The target is a bacterial NUDIX domain-containing protein.

Target sequence: MRSKIHQAITAISPLDKAEQEHTRFALDWIESGSEIFRMAKPSTPETHLVSYFVIASPDMSQILLVDHKKTELWLPPGGHVDPGEDPHETVRREAKEELGIEAEFFFDKPLLLTVTQTVGNVAKHTDVSLWYLLKCDPSLSFDYDINEFNQIRWFSIDEIPFEKSDPHMKRFLQKMSHEKNLMVDSIIEAVKWI

Starting minibinder sequence: LSRKPKYPATPEDDRLFDRIERSFDELFERLLKKHGGAKREEVKKFQEEADEIFDDFLDGEIDIIQLMKKTMRLARRLKKFR

Every gain, loss and neutral result below, like every structure, is a computed estimate rather than a measurement.

What does R19->L + R30->W + I65->V + M68->D do to the starting binder? It is predicted to be very harmful, so the start remains the best design so far. Binder L19 loses the arginine's salt bridge to target D185. Binder M68 lies against target K180, M183, V184 and I187, whereas D68 keeps only M183. A carboxylate on this largely nonpolar patch is plausibly costly, though no swap can be blamed alone.

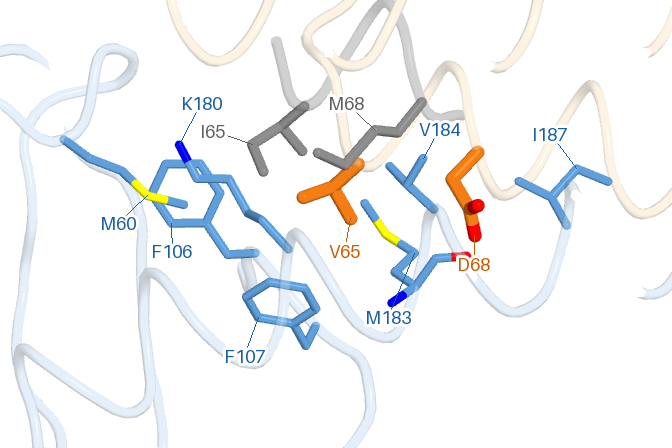
I65->V + M68->D near target M60, F106, M183 and I187, with old side chains gray, new ones orange and target residues blue. The close-ups each come from a single predicted structure, whose polar contacts are dashed; the text follows the consensus of the predictions, so the two can differ.

Does T10->S, in a binder loop, make a difference? The swap is predicted to be helpful, and this becomes the best design so far. Neither threonine nor serine has a lasting contact with the target, so the contacts do not explain the gain.

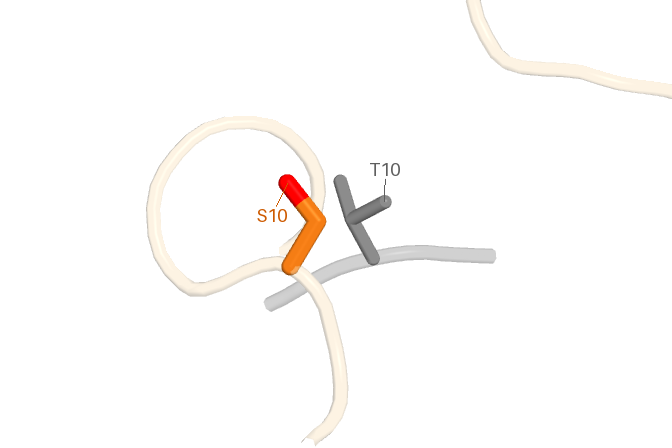
T10->S, with no target residue close enough to be drawn.

What happens when D13->R reverses a charge in the binder's first helix? The reversal is predicted to be harmless, but brings no gain and is not kept. The salt bridge to target K180 disappears, and the arginine finds no regular partner. Binder E12 also pairs with that lysine, which may make D13 dispensable.

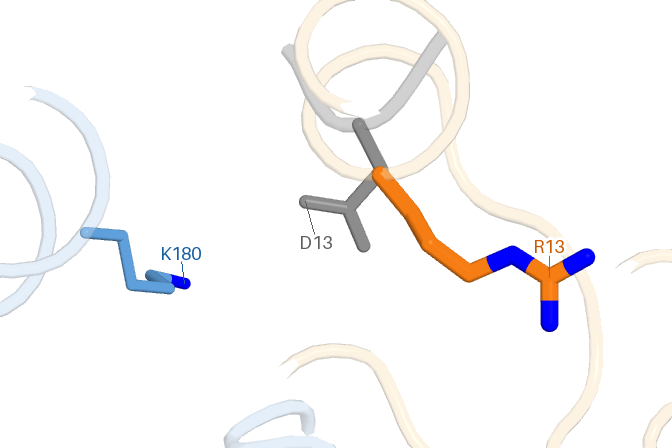
D13->R beside target K180.

How does I65->K, in the binder's third helix, fare? It is predicted to destabilize the complex greatly and is dropped. The isoleucine rests against target M60, F106 and K180. The lysine still meets target F106 and hydrogen bonds to the backbone of F105, but brings its positive charge near target K135. Repulsion and lost nonpolar contact probably outweigh the new bond.

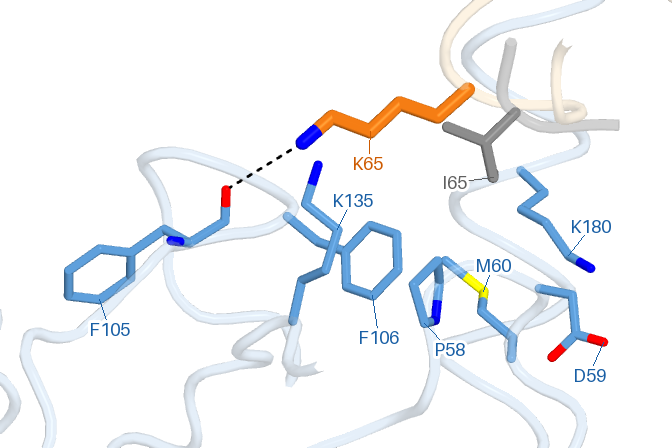
I65->K among target M60, F105, F106, K135 and K180.

What comes of Y7->R + I20->F + S23->I + M68->Q? This design is computed to be highly unfavorable and is set aside. Binder F20 and I23 reach more of the target helix, and Q68 hydrogen bonds to target S186, while position 7 has no stable contact either way. However, Q68 gives up target K180 and V184, and binder R19 loses its links to target N181, D185 and I188. These losses may matter more than the added contacts.

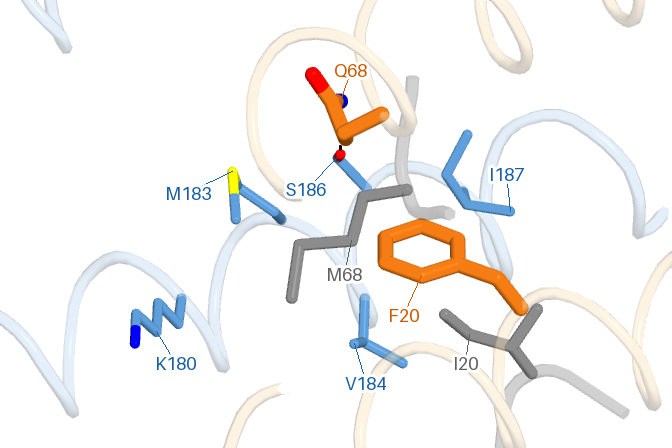
M68->Q + I20->F with target K180, M183, V184, S186 and I187.

What is the effect of L16->I + R19->W + M68->R + R82->L? The combination is predicted to be severely damaging, and none of it is kept. The binder cannot be placed on the target with confidence, so its new contacts are unknown. Binder L16, R19 and M68 all touch target V184 beforehand, and changing them together may disrupt the center of the interface.

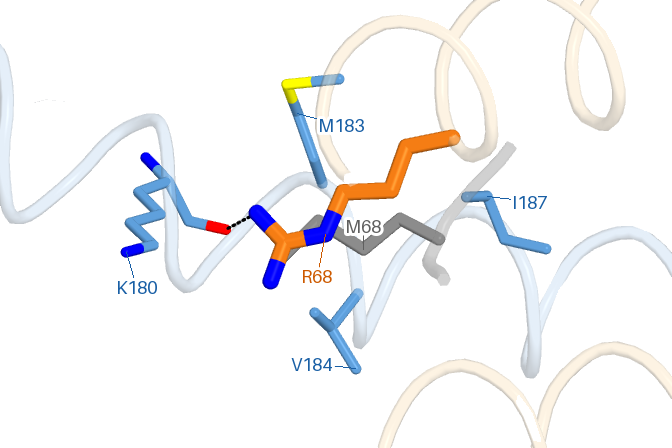
M68->R with target K180, M183, V184 and I187.

How does the complex respond to I65->Y? The swap is predicted to be harmful, so isoleucine stays. The tyrosine contacts target M60, F106, F107 and M183, but elsewhere binder E12 loses its salt bridge to target K180, binder R19 its hydrogen bond to target N181, and binder M72 its contact with target A190. The bulkier ring may fit only by disturbing how the binder sits.

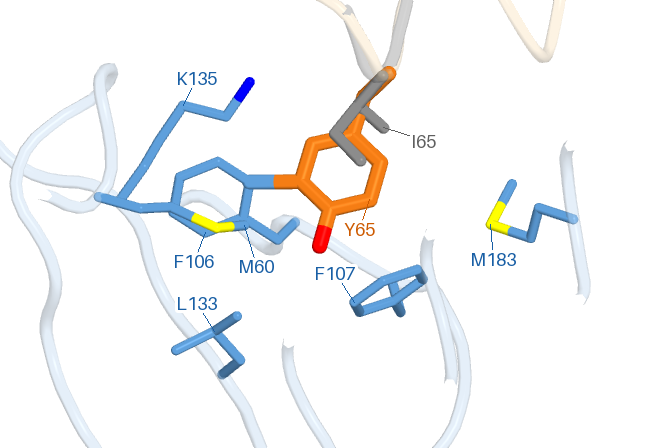
I65->Y near target M60, F106, F107 and M183, with the old binder laid onto the new pose.

Where does S10->T + S23->A + D63->Y + K69->R lead? It is predicted to be tolerated, with no clear change, and is not adopted. Binder Y63 adds target P58 to its contact with target D59. Binder R69 hydrogen bonds to the backbone of target F106, replacing a lysine close to the like charge of target K135, and position 23 stays marginal. Undoing the helpful serine at position 10 may offset any benefit.

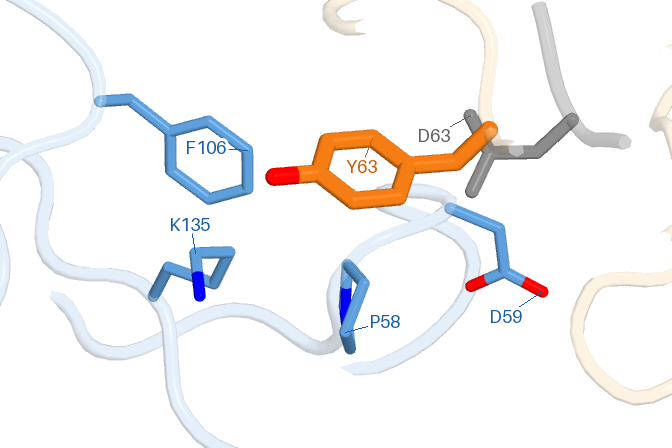
D63->Y with target P58, D59, F106 and K135.

What follows from Y7->F + E12->V + R19->P + R30->L? A large destabilization of the complex is predicted, and the design is discarded. Binder V12 loses the polar links to target S177 and K180, P19 those to N181 and D185, and L30 the hydrogen bond to the backbone of I194. The binder also shifts on the target. Proline may distort the first helix, but its share of the damage is unknown.

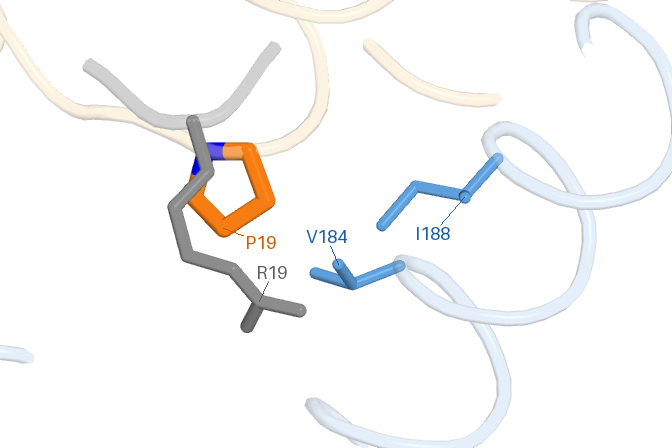
R19->P near target V184 and I188, with the old binder laid onto the new pose.

Does L27->W, farther along the binder's first helix, change anything? It is computed to be neutral, and leucine is retained. Both side chains touch target V191, but tryptophan trades target I194 for W193, and binder L78 also loses I194. This looks like an even exchange of nonpolar contacts at the end of the target chain.

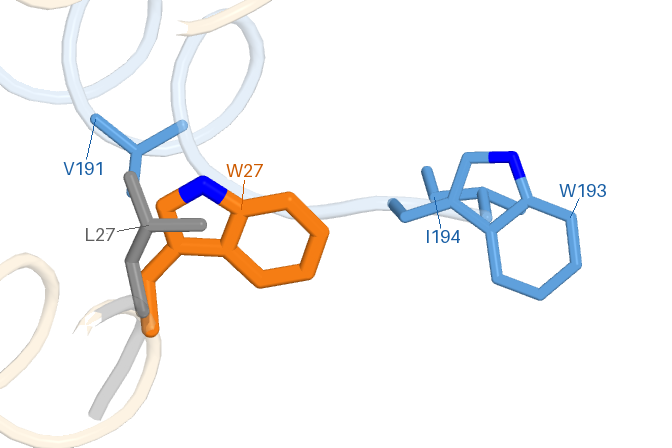
L27->W beside target V191, W193 and I194.

What about L16->S in the same helix? This swap is predicted to be damaging and is not carried forward. Leucine spans target K180 and V184, while the small, polar serine reaches only V184. Nearby, binder R19 loses its hold on target N181 and V184. The leucine probably both covers the target helix and helps position that arginine.

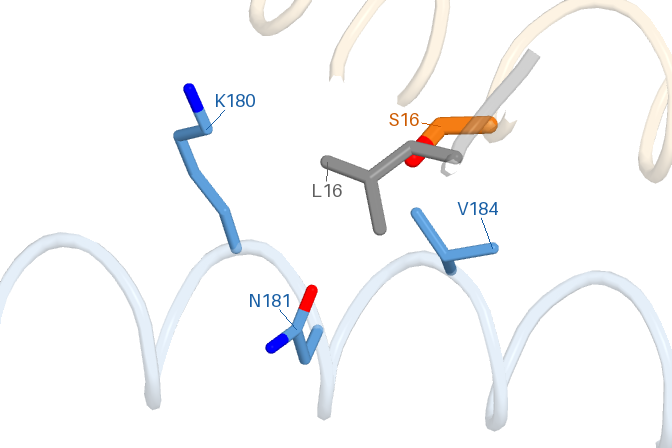
L16->S with target K180, N181 and V184.

What does D63->Y do on its own? It is predicted to be advantageous and joins S10 in the best design so far. In this binder loop, aspartate touches only target D59, whereas tyrosine lies against both P58 and D59. Binder I65 also gains target F107. An aromatic ring suits a proline surface, and removing a negative charge beside the target's aspartate may help too.

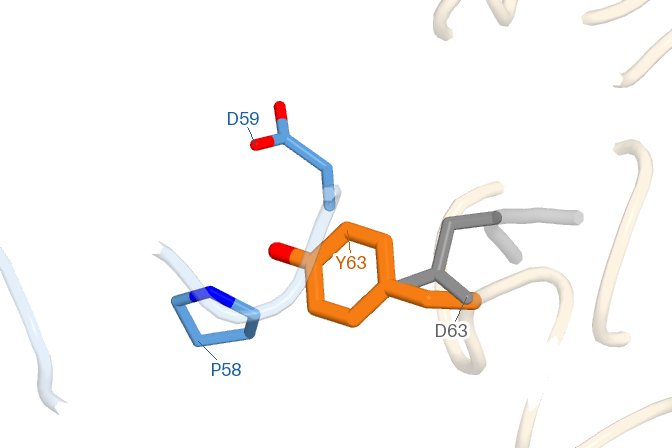
D63->Y beside target P58 and D59.

How does I64->F + M68->A in the third helix turn out? The pair is predicted to stabilize the complex, and both swaps are kept. Binder I64 only grazes target K180, but F64 settles against K180 and V184, which binder position 68 relinquishes as alanine keeps only target M183. Binder Y7 now meets target P58 and D59, and binder Y63 hydrogen bonds to target K135. The phenylalanine seems to take over part of the methionine's job, though neither swap is tested alone.

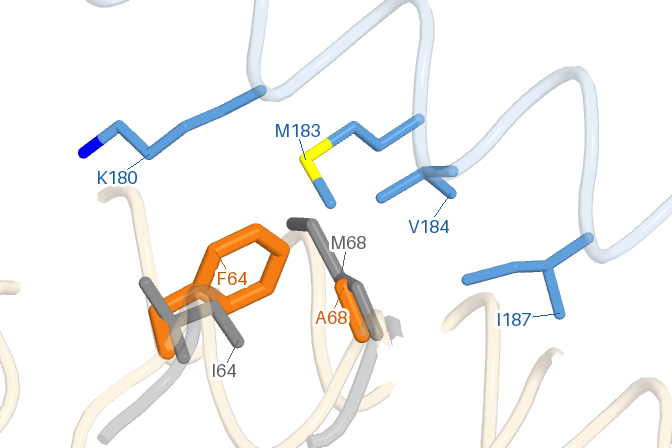
M68->A + I64->F with target K180, M183, V184 and I187.

How does I65->Y behave with these new neighbors? It is again computed to be unfavorable, and I65 remains. The tyrosine hydrogen bonds to the backbone of target F106 but loses target M60 and K180, while binder Y7 slips off target P58. Taken with the earlier tyrosine result, this suggests that the site prefers a more compact nonpolar side chain.

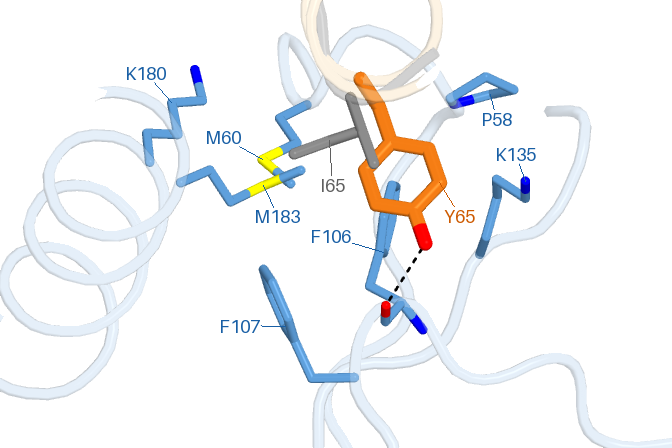
I65->Y among target P58, M60, F106, K180 and M183.

What is the result of P8->K + K69->R + K79->R + R82->Q? The set is computed to be favorable and becomes the best design so far. The backbone of binder K8 hydrogen bonds to target D59, and binder R69 hydrogen bonds to the backbone of target F106, where the old residues make only glancing contact. Binder R79 and Q82 merely brush target I194. The new bonds are a plausible explanation, but the credit cannot be divided.

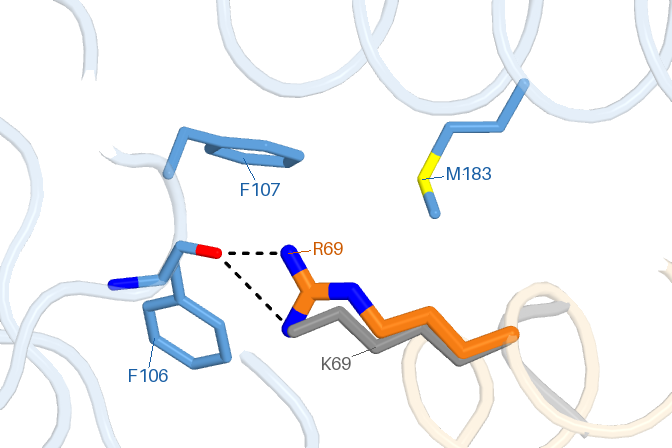
K69->R near target F106, F107 and M183.

Does S23->A + D59->N + L78->I + R79->K alter the picture? These conservative swaps are predicted to be harmless but no improvement, so they are left out. Binder A23, like serine, only skims target I188 and V191, and the binder's own residue 59 has no persistent target contact. Binder I78 preserves the contact with target I194, and K79 now leans on it too, without evident benefit.

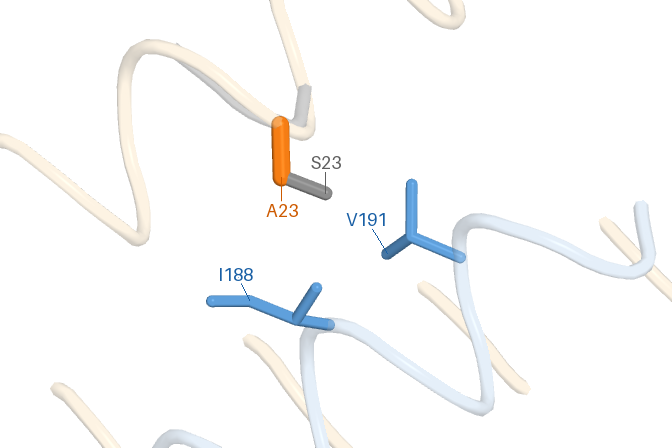
S23->A near target I188 and V191.

What does A68->Y + Q82->F bring? The pair is predicted to be harmful and is rejected. Binder Y68 touches target I187 as well as M183, while F82 hardly reaches target I194. Binder R69 now sits near the like charge of target K135. That repulsion, or crowding by the tyrosine, could be responsible, but the contacts do not settle it.

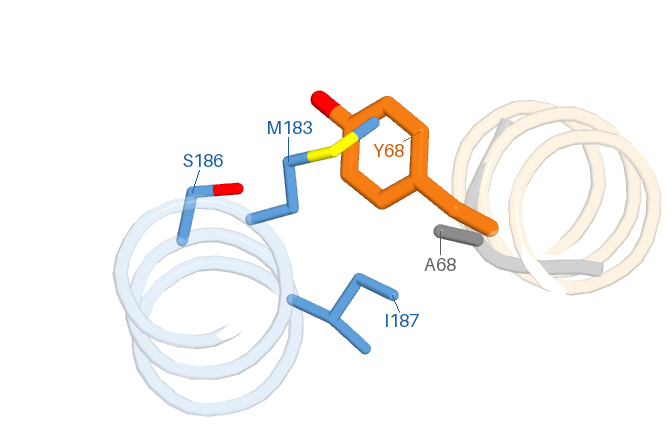
A68->Y with target M183, S186 and I187.

The best design overall carries P8->K + T10->S + D63->Y + I64->F + M68->A + K69->R + K79->R + R82->Q. Together these swaps are predicted to be highly advantageous relative to the start, and the interface is modelled with confidence.

Final sequence: LSRKPKYKASPEDDRLFDRIERSFDELFERLLKKHGGAKREEVKKFQEEADEIFDDFLDGEIYFIQLARKTMRLARRLRKFQ

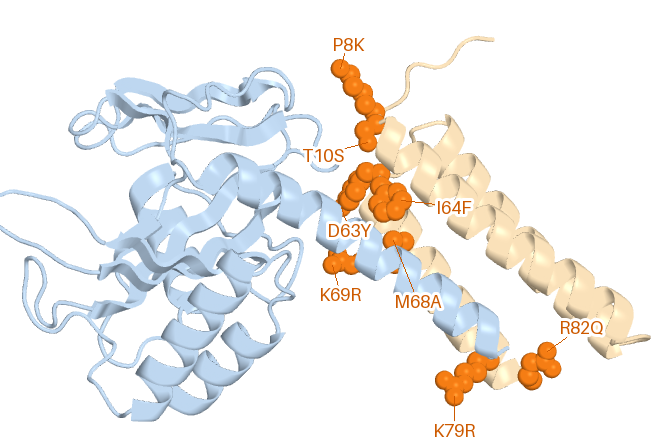
The whole final complex, with the target pale blue, the binder pale orange and the side chains that differ from the start as orange spheres.

The predictions favor a binder that covers the target's last helix with nonpolar side chains. Binder L16, I20 and F64 gather around target V184, binder M72 meets target I187 and A190, and binder F24, L27 and L78 continue the cover over target V191 and I194. Charged residues flank this strip, with binder E12 pairing with target K180 and binder R19 with target D185. Every design that replaces either fares far worse, although always with other swaps present. Binder D13 is more forgiving, and position 27 accepts a larger ring.

At the target's loops, the predictions favor isoleucine at binder position 65, against target M60 and F106, and tyrosine at 63, against target P58 and D59. They also favor binder F64 paired with a small A68, and the set of swaps that includes the hydrogen-bonding K8 and R69. Serine at 10 is computed to help, for no visible reason. The binder swaps to avoid are lysine or tyrosine at 65 and serine at 16. Charged, polar or aromatic residues at 68 also look risky, though that evidence comes only from combined swaps.